The target was the bacterial large ribosomal subunit protein uL24.

Target sequence: MRIRSGDKVLVIAGKEKGKEGTVDRQLTKENRIVVEGVNFITRHVKPRPGVRQSGRIQQEAPIHISNVVLICNKCSKPMKPKIVFLETGARVRSCPKCQEVIDDAR

Starting nanobody (VHH), numbered sequentially rather than by an antibody scheme: QVQLQESGGGLVQAGGSLRLSCTTSGFISGIEVVSWFRQAPGEEREFVGRIDTSDGSTRYADSVKGRFTISRDNAKNTFYLQMNSLKTEDTAVYYCAARLYGELPKYWGQGTQVTVSS

A model of the two together, with the target as the first chain:
Amino acid sequence: MRIRSGDKVLVIAGKEKGKEGTVDRQLTKENRIVVEGVNFITRHVKPRPGVRQSGRIQQEAPIHISNVVLICNKCSKPMKPKIVFLETGARVRSCPKCQEVIDDAR
Amino acid sequence: QVQLQESGGGLVQAGGSLRLSCTTSGFISGIEVVSWFRQAPGEEREFVGRIDTSDGSTRYADSVKGRFTISRDNAKNTFYLQMNSLKTEDTAVYYCAARLYGELPKYWGQGTQVTVSS
């Protein structure tokens, strides 16, 4: 998986094309992500015991990872990360444009 | 149920400061993230910033970084948005929202108007 919570992404397709945002969470099984402030929809939520808030609720709908690209946190350029293995065996992501590791070490 | 209520909005001159409050009630132990959004007339709702309740970490939209700060008062179940160096483009209805642990949807307050005059 190449996209994680906290990553900055650029939307490259669809009606949200050109918007940037920070990944809130990922839906790994669906290859989808939720990007803060992007792709709002309204959902109808039925009242039931234990329900937190019912009625018409706005939310960011998931976006398929194929419709976004990461923005490197080191050089701020859109890029497709490469997987690099550290000497410790740890798998990290790197930016092919600036060659920096983009994951928080440690 | 989770209920959120914003307060502290008003009229302020450019360069001024304002602190918004988001008071939470109901099933508050399940709140993982509290976010602030804003919406100007005729525009889409825009992300402003968020705070993670587990470790207090914050994130901000680029347009407000360095000017806005989110904080929390657990004793009052209240989240704050401190807005400094306000600009006319900060004029909007400000909303707080909660995302619960293990859930996708956000649960929203009613909004509070902030108007920044030149």

All structures and outcomes were computed predictions, and none was confirmed by experiment.

## Design 1

The binder received F to Y at position 27, in CDR1, and R to P at position 99, in CDR3, and was predicted to bind far more weakly than the starting nanobody, which remained the reference. Binder F27 had made no consistent contact, whereas R99 had lain against target D24 and R25 and formed a salt bridge with D24. The variant could not be placed reliably on the target. Loss of that bridge, or the backbone restriction imposed by proline, seemed the likelier cause, but the two edits were not separated.

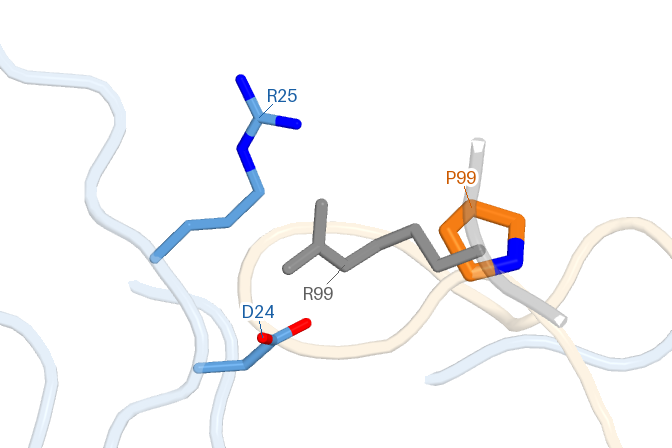
R to P at position 99, overlaid on the reference pose near target D24 and R25, with the old side chain gray, the new one orange and target residues blue. Only one of the repeated predictions is pictured each time, with dashes for its possible hydrogen bonds; the description keeps to bonds found in a majority of the models.

## Design 2

Computed binding went up with R to Q at position 59, in CDR2, and P to L at position 105, in CDR3. Binder Q59 rested against target G6 and T22, as the arginine had. Binder P105 had only grazed target Q59, while L105 packed against both that residue and target R43. The leucine may have covered more of the aliphatic portions of these side chains, although the gain could not be assigned to either edit alone. Both were carried forward in the new reference.

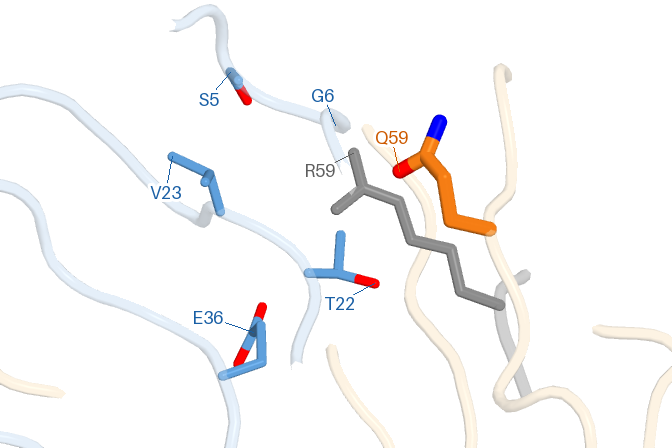
R to Q at binder position 59, with target G6, T22 and nearby residues.

## Design 3

The edit Y to P at position 107, in CDR3, was computed to be strongly unfavorable and was dropped. Binder Y107 had leaned on target Q53, and with proline no dependable complex emerged. Proline removes both the aromatic ring and the backbone NH. It may also have disturbed the adjacent binder W108, which lay against target F40 and hydrogen bonded to target Q53 and Q58.

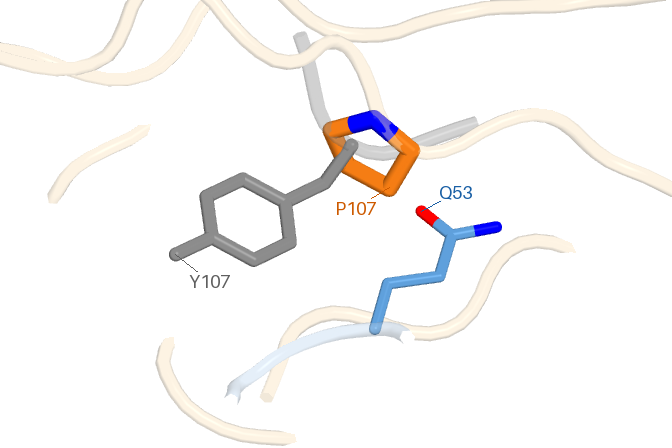
Y to P at binder position 107, beside target Q53.

## Design 4

With K to S at position 106, in CDR3, the nanobody was expected to be a much weaker binder. Binder K106 had formed salt bridges with target E36 and E60, packed against E60 and made a backbone hydrogen bond to target Q59. The variant's placement was uncertain. Serine is neutral and too short to span the two glutamates, so the loss of charge pairing was a plausible explanation. The reference kept K106.

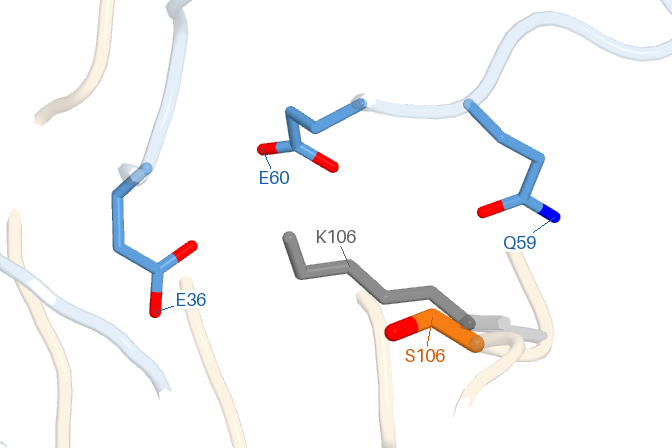
K to S at binder position 106, superimposed on the reference pose with target E36, Q59 and E60.

## Design 5

Computed binding went down sharply after L to V at position 104, in CDR3. Binder L104 had sat against target R25 and L27, and the valine variant had no well-defined binding mode. Valine is also hydrophobic, but it is shorter and branches next to the backbone, which may have suited this part of the loop poorly. The edit was not retained.

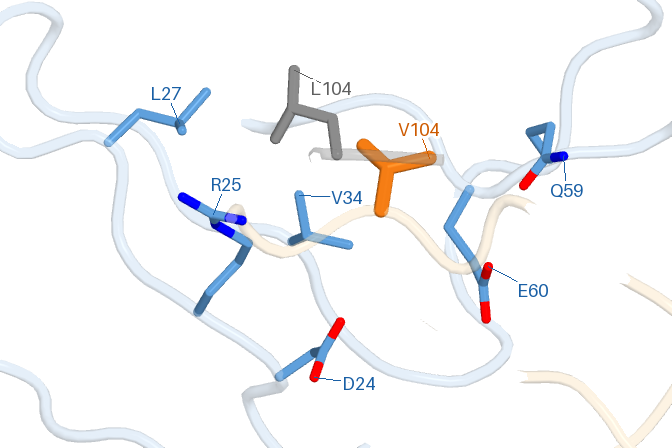
L to V at binder position 104, overlaid on the reference pose among target residues including R25, L27 and V34.

## Design 6

The design carrying Y to F at position 107 was predicted to bind more tightly and became the reference. Binder Y107 had packed against target Q53, whereas F107 only brushed it. The edit preserved the aromatic ring and removed its hydroxyl, a group that can be costly to shield from water without a hydrogen-bond partner. The contacts themselves, however, did not explain the gain.

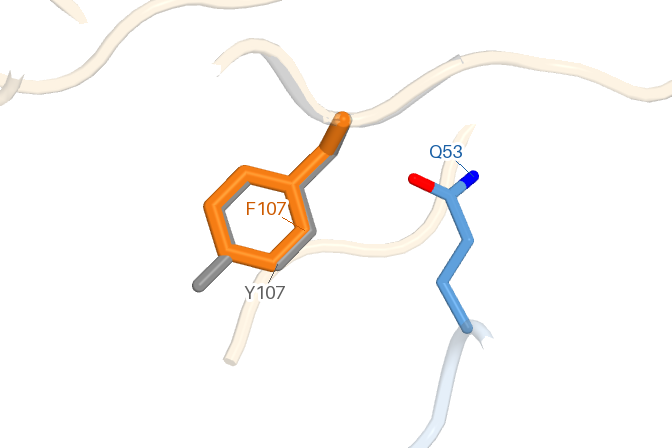
Y to F at binder position 107, next to target Q53.

## Design 7

Changing R to K at position 50, in CDR2, was computed to be highly unfavorable, and the reference was unchanged. Binder K50 kept the salt bridges to target D24 and E36 but lacked the arginine's packing against E36. Elsewhere, binder S35 lost its hydrogen bond to target E36, binder F47 left target T22, and binder F37 shifted from target G37 to E60. Binder Q59 gained a hydrogen bond to the backbone of target G6, while binder E44 approached the similarly charged target E16. Positive charge alone appeared insufficient, and the flat guanidinium group of arginine may have helped seat the surrounding residues.

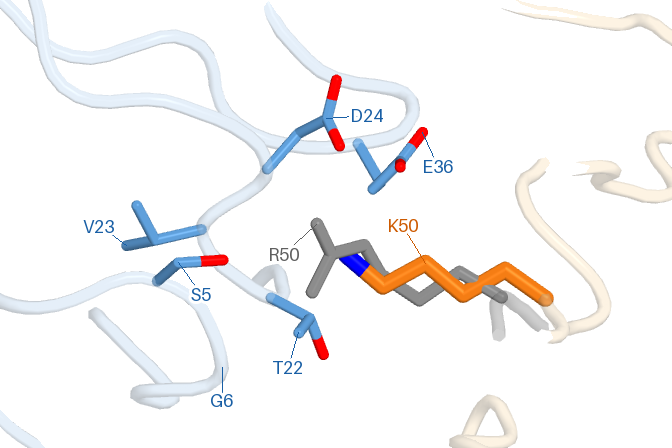
R to K at binder position 50, with target T22, D24, E36 and their neighbors.

## Design 8

Together, S to E at position 35, in CDR1, and F to E at position 107 gave a design expected to be a far weaker binder. Binder S35 had hydrogen bonded to target E36, and binder F107 had lightly touched target Q53. No reliable arrangement was found for the variant. A carboxylate at position 35 could have repelled target E36, and the lost ring at position 107 could also have mattered, but their effects were not distinguishable. Neither edit was kept.

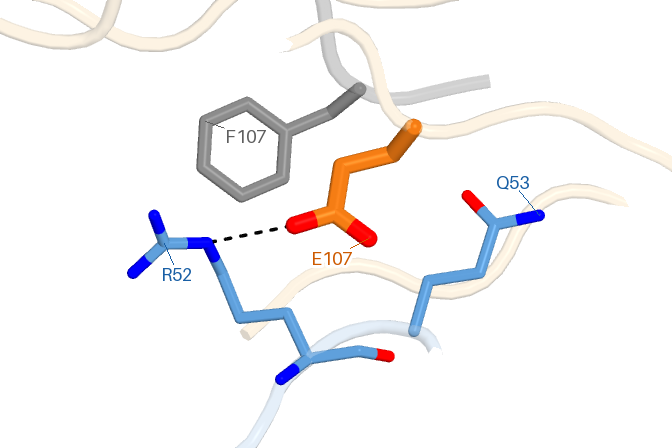
F to E at binder position 107, near target R52 and Q53.

## Design 9

After R to H at position 99, the nanobody was predicted to bind much more weakly. Binder R99 had paired with target D24 and packed against D24 and R25, despite sharing the latter's positive charge. The histidine variant had no clear position on the target. Histidine is shorter and mostly uncharged at neutral pH, so the result suggested that the salt bridge and packing outweighed any repulsion from target R25. Arginine stayed in the reference.

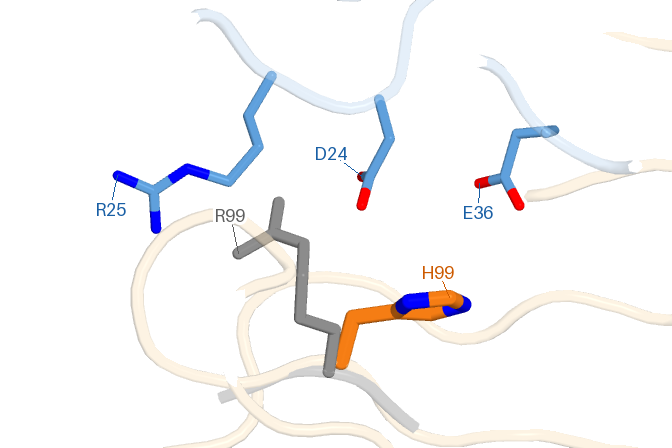
R to H at binder position 99, superimposed on the reference pose with target D24, R25 and E36.

## Design 10

The edit K to S at position 106 recurred, now alongside binder F107, and computed binding again went down steeply. The lysine had still bridged target E36 and E60, with a backbone hydrogen bond to target Q59, and without it the complex was poorly defined. The same result in two backgrounds supported a need for a long cationic side chain here. The edit was discarded.

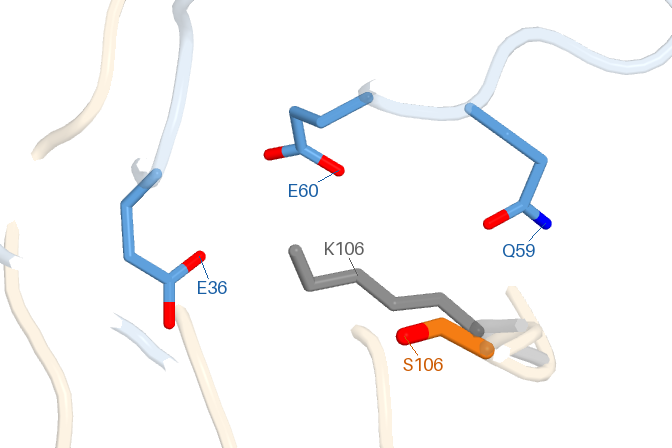
K to S at binder position 106, laid over the reference pose beside target E36, Q59 and E60.

## Design 11

The combination of L to Y at position 104 and F to Y at position 107 was computed to be very unfavorable and was not carried forward. The nanobody adopted a different pose. Binder L104 had contacted target L27, but Y104 lay against target V84 and V101, and binder residue 107 lost its light contact with target Q53. The bulky ring at position 104 may have fitted the original site badly, although the second edit could have contributed.

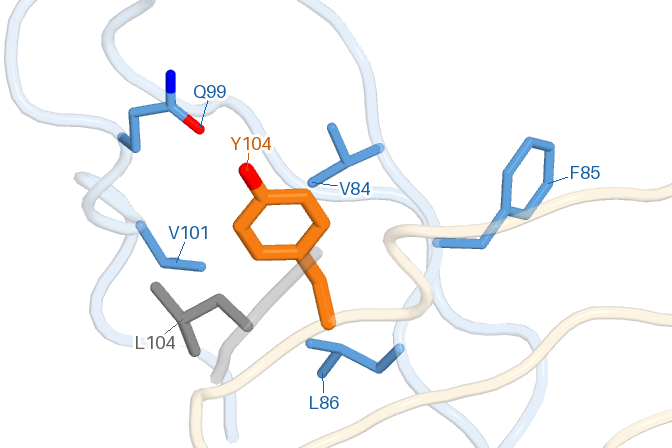
L to Y at binder position 104, with the earlier binder overlaid on the new pose near target V84, V101 and adjacent residues.

## Design 12

With V to R at position 33, in CDR1, the design was expected to be a weaker binder. Binder V33 had only skimmed target D24 and E36, whereas R33 formed salt bridges with both and a hydrogen bond to the D24 backbone. Binder R50, however, lost its bridge to target D24 and its packing against E36, and hydrogen bonded to target S5 and the V23 backbone. Binder F47 also left target T22, and binder E44 neared the like charge of target E16. The new arginine apparently competed with R50 for acidic partners that were already engaged. The reference kept valine.

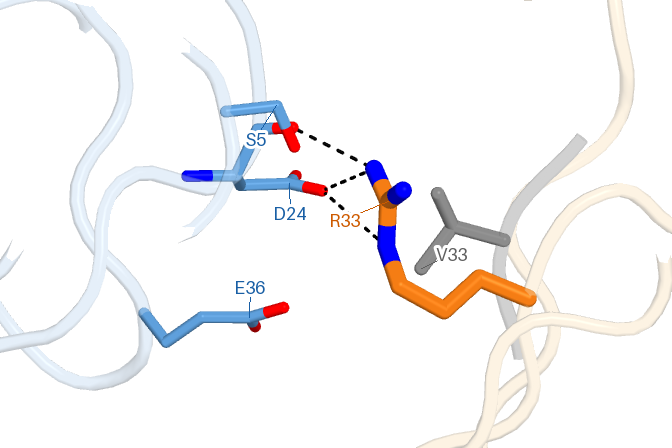
V to R at binder position 33, with target S5, D24 and E36.

## Design 13

Computed binding was about the same after L to P at position 104 and F to Y at position 107, so the reference stood. In place of the leucine's contact with target L27, binder P104 showed backbone hydrogen bonding to target R25 and Q59, while binder E103 lost its backbone bond to R25. Binder Y107 touched target Q53 as lightly as F107 had, and binder K106 gained a backbone bond to Q53. These gains and losses may have cancelled, and packing against target L27 appeared dispensable.

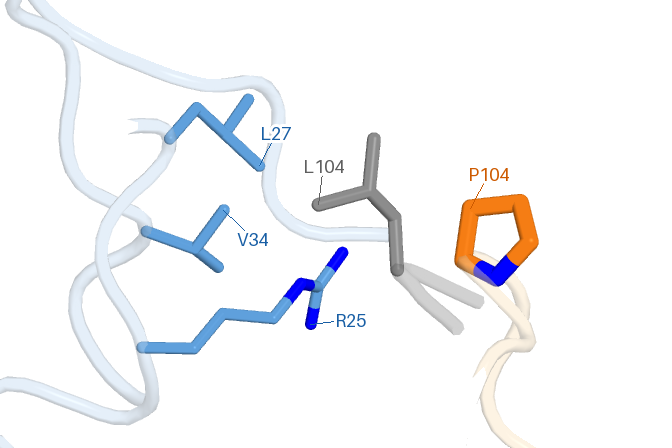
L to P at binder position 104, near target R25, L27 and V34.

## Design 14

The single edit L to K at position 104 was computed to be favorable. Binder L104 had rested on target L27, whereas K104 lay along target R25 and made a backbone hydrogen bond to it. Binder E103 gave up its own backbone bond to R25 and gained packing against target R52, and binder R99 lost its packing against target D24 while keeping the salt bridge. Because K104 formed no salt bridge, the benefit may have come from a flexible, unbranched chain that let the loop settle differently. This design became the reference.

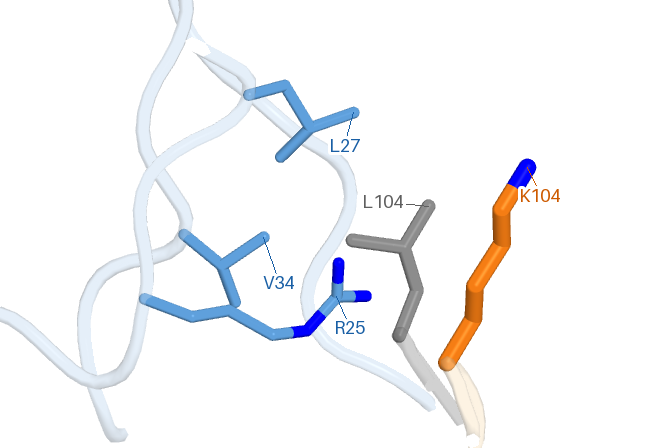
L to K at binder position 104, with target R25, L27 and V34.

## Design 15

The nanobody with K to N at position 106 was predicted to bind far more weakly, and the edit was rejected. Binder K106 had retained its salt bridges to target E36 and E60 and its backbone bond to target Q59, but the variant yielded no trustworthy complex. Like serine, asparagine can form hydrogen bonds yet lacks the charge and reach of lysine, which suggested that polarity was not enough for this acidic pair.

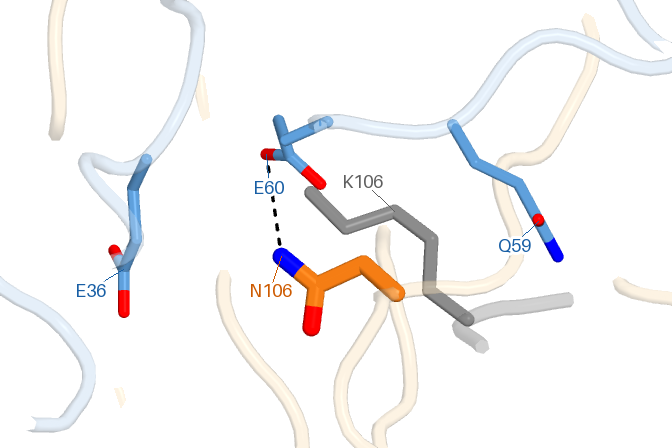
K to N at binder position 106, beside target E36, Q59 and E60.

## Design 16

The edit Q to N at position 59 left computed binding essentially unchanged. Binder Q59 had packed against target G6 and T22. The shorter N59 kept the T22 contact and hydrogen bonded to the backbone of G6, apparently an even exchange. Either amide seemed acceptable here, and glutamine remained in the reference.

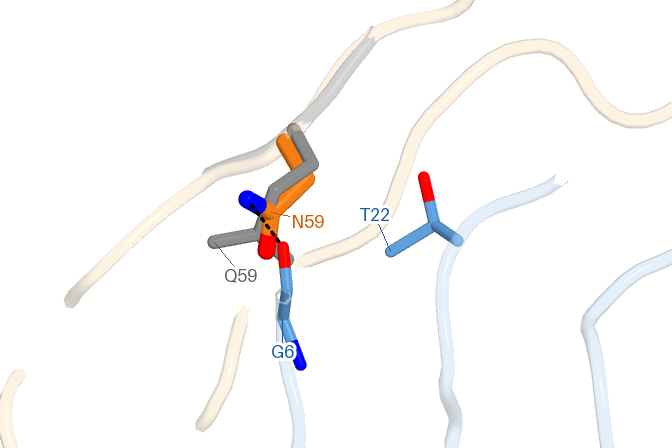
Q to N at binder position 59, next to target G6 and T22.

## Design 17

When F to Y at position 107 was made alone, computed binding went down markedly. In this reference, binder F107 had packed against target R52 and Q53, and Y107 made only glancing contact with them. Binder L100 and E103 also lost their packing against target R52, and the E103 salt bridge to it disappeared, although binder R99 regained packing against target D24. The hydroxyl may have unsettled the cluster around target R52. Its cost probably depended on the rest of the loop, since tyrosine had been tolerated alongside binder P104. Phenylalanine was retained.

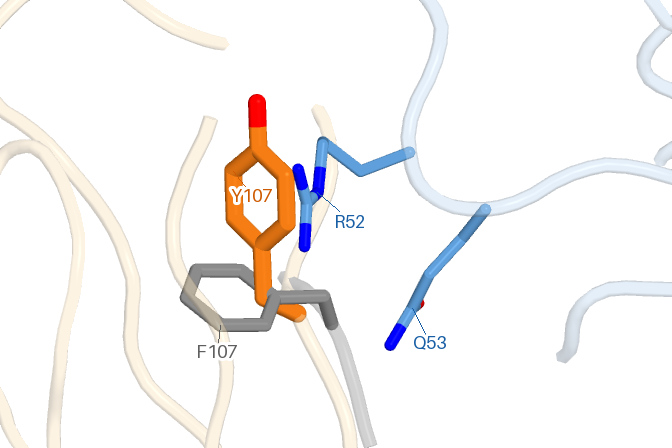
F to Y at binder position 107, with target R52 and Q53.

## Design 18

A design with R to N at position 50 and R to A at position 99 was expected to be a much weaker binder. Binder R50 had bridged target D24 and E36, and binder R99 had bridged D24 while lying against target R25. Without them, the binding geometry was uncertain. Removing both cationic partners of target D24 was a likely cause, in line with the earlier single edits at these positions, though the share of each was unknown. The reference kept both arginines.

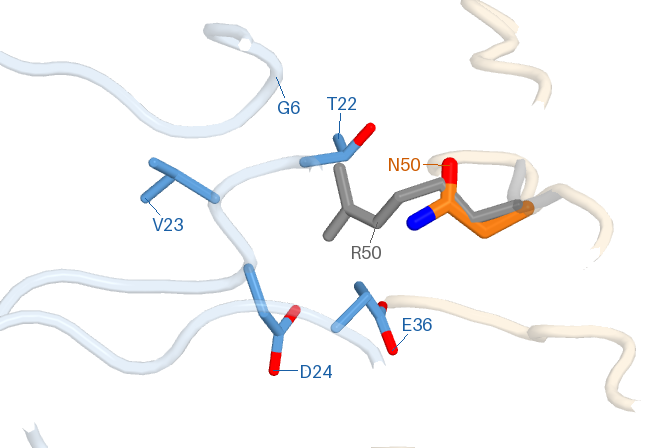
R to N at binder position 50, overlaid on the reference pose with target D24, E36 and surrounding residues.

## Design 19

Following L to Y at position 105, the design was predicted to bind more weakly and did not replace the reference. Binder Y105 contacted target R43 and Q59, as leucine had, but the neighboring binder K104 no longer packed against target R25. The larger ring found no new partner and may have displaced the adjacent part of the loop.

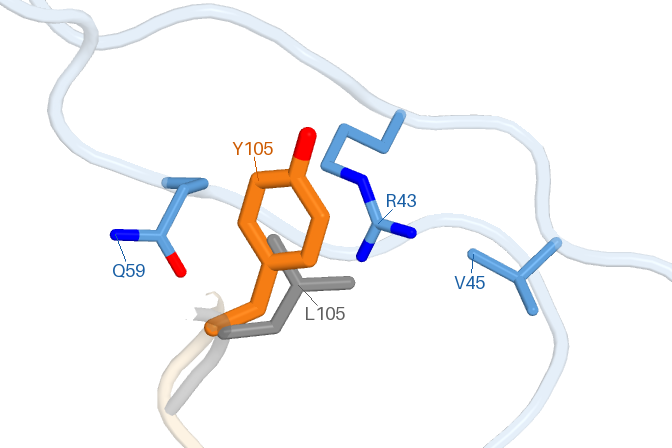
L to Y at binder position 105, near target R43, V45 and Q59.

## Final design and interface preferences

Design 14 was the best overall and was predicted to bind far more tightly than the starting nanobody, with a confidently modelled interface. It carried R to Q at position 59, L to K at position 104, P to L at position 105 and Y to F at position 107.

Final sequence: QVQLQESGGGLVQAGGSLRLSCTTSGFISGIEVVSWFRQAPGEEREFVGRIDTSDGSTQYADSVKGRFTISRDNAKNTFYLQMNSLKTEDTAVYYCAARLYGEKLKFWGQGTQVTVSS

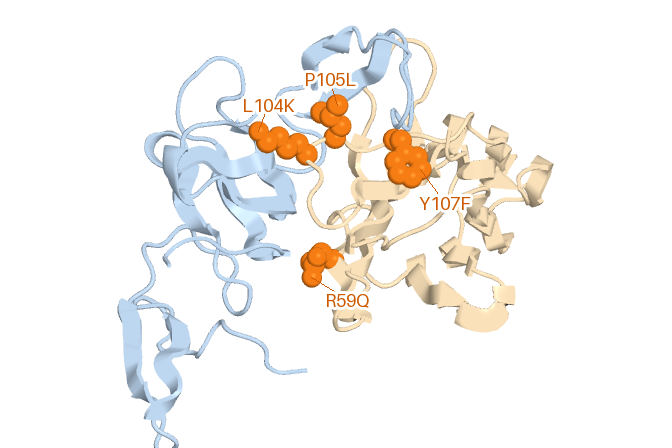
The whole final complex, with the target pale blue, the binder pale orange and side chains that differ from the start as orange spheres.

The predictions favored long cationic side chains facing the acidic target residues D24, E36 and E60, namely arginine at binder positions 50 and 99 and lysine at 106. Every design that replaced one of them was computed to be strongly unfavorable, even with lysine at position 50. Nearby, the small binder residues V33 and S35 fared better than a competing arginine at 33 or a glutamate at 35, the latter tested only in a pair.

In CDR3, the predictions favored phenylalanine at 107 against target R52 and Q53, with binder L100 and E103 also engaging R52. They preferred a flexible lysine at 104 along target R25, and leucine over tyrosine at 105 against target R43 and Q59. In CDR2, binder position 59 accepted either glutamine or asparagine. The framework also took part, with binder F37, R45 and W108 against target F40 and binder E44 and D62 paired with target K19 and K8, respectively, although these positions were never edited. The predictions argued against valine at binder position 104, proline at 107, tyrosine at 107 in the final loop, and new contacts made at the expense of existing salt bridges.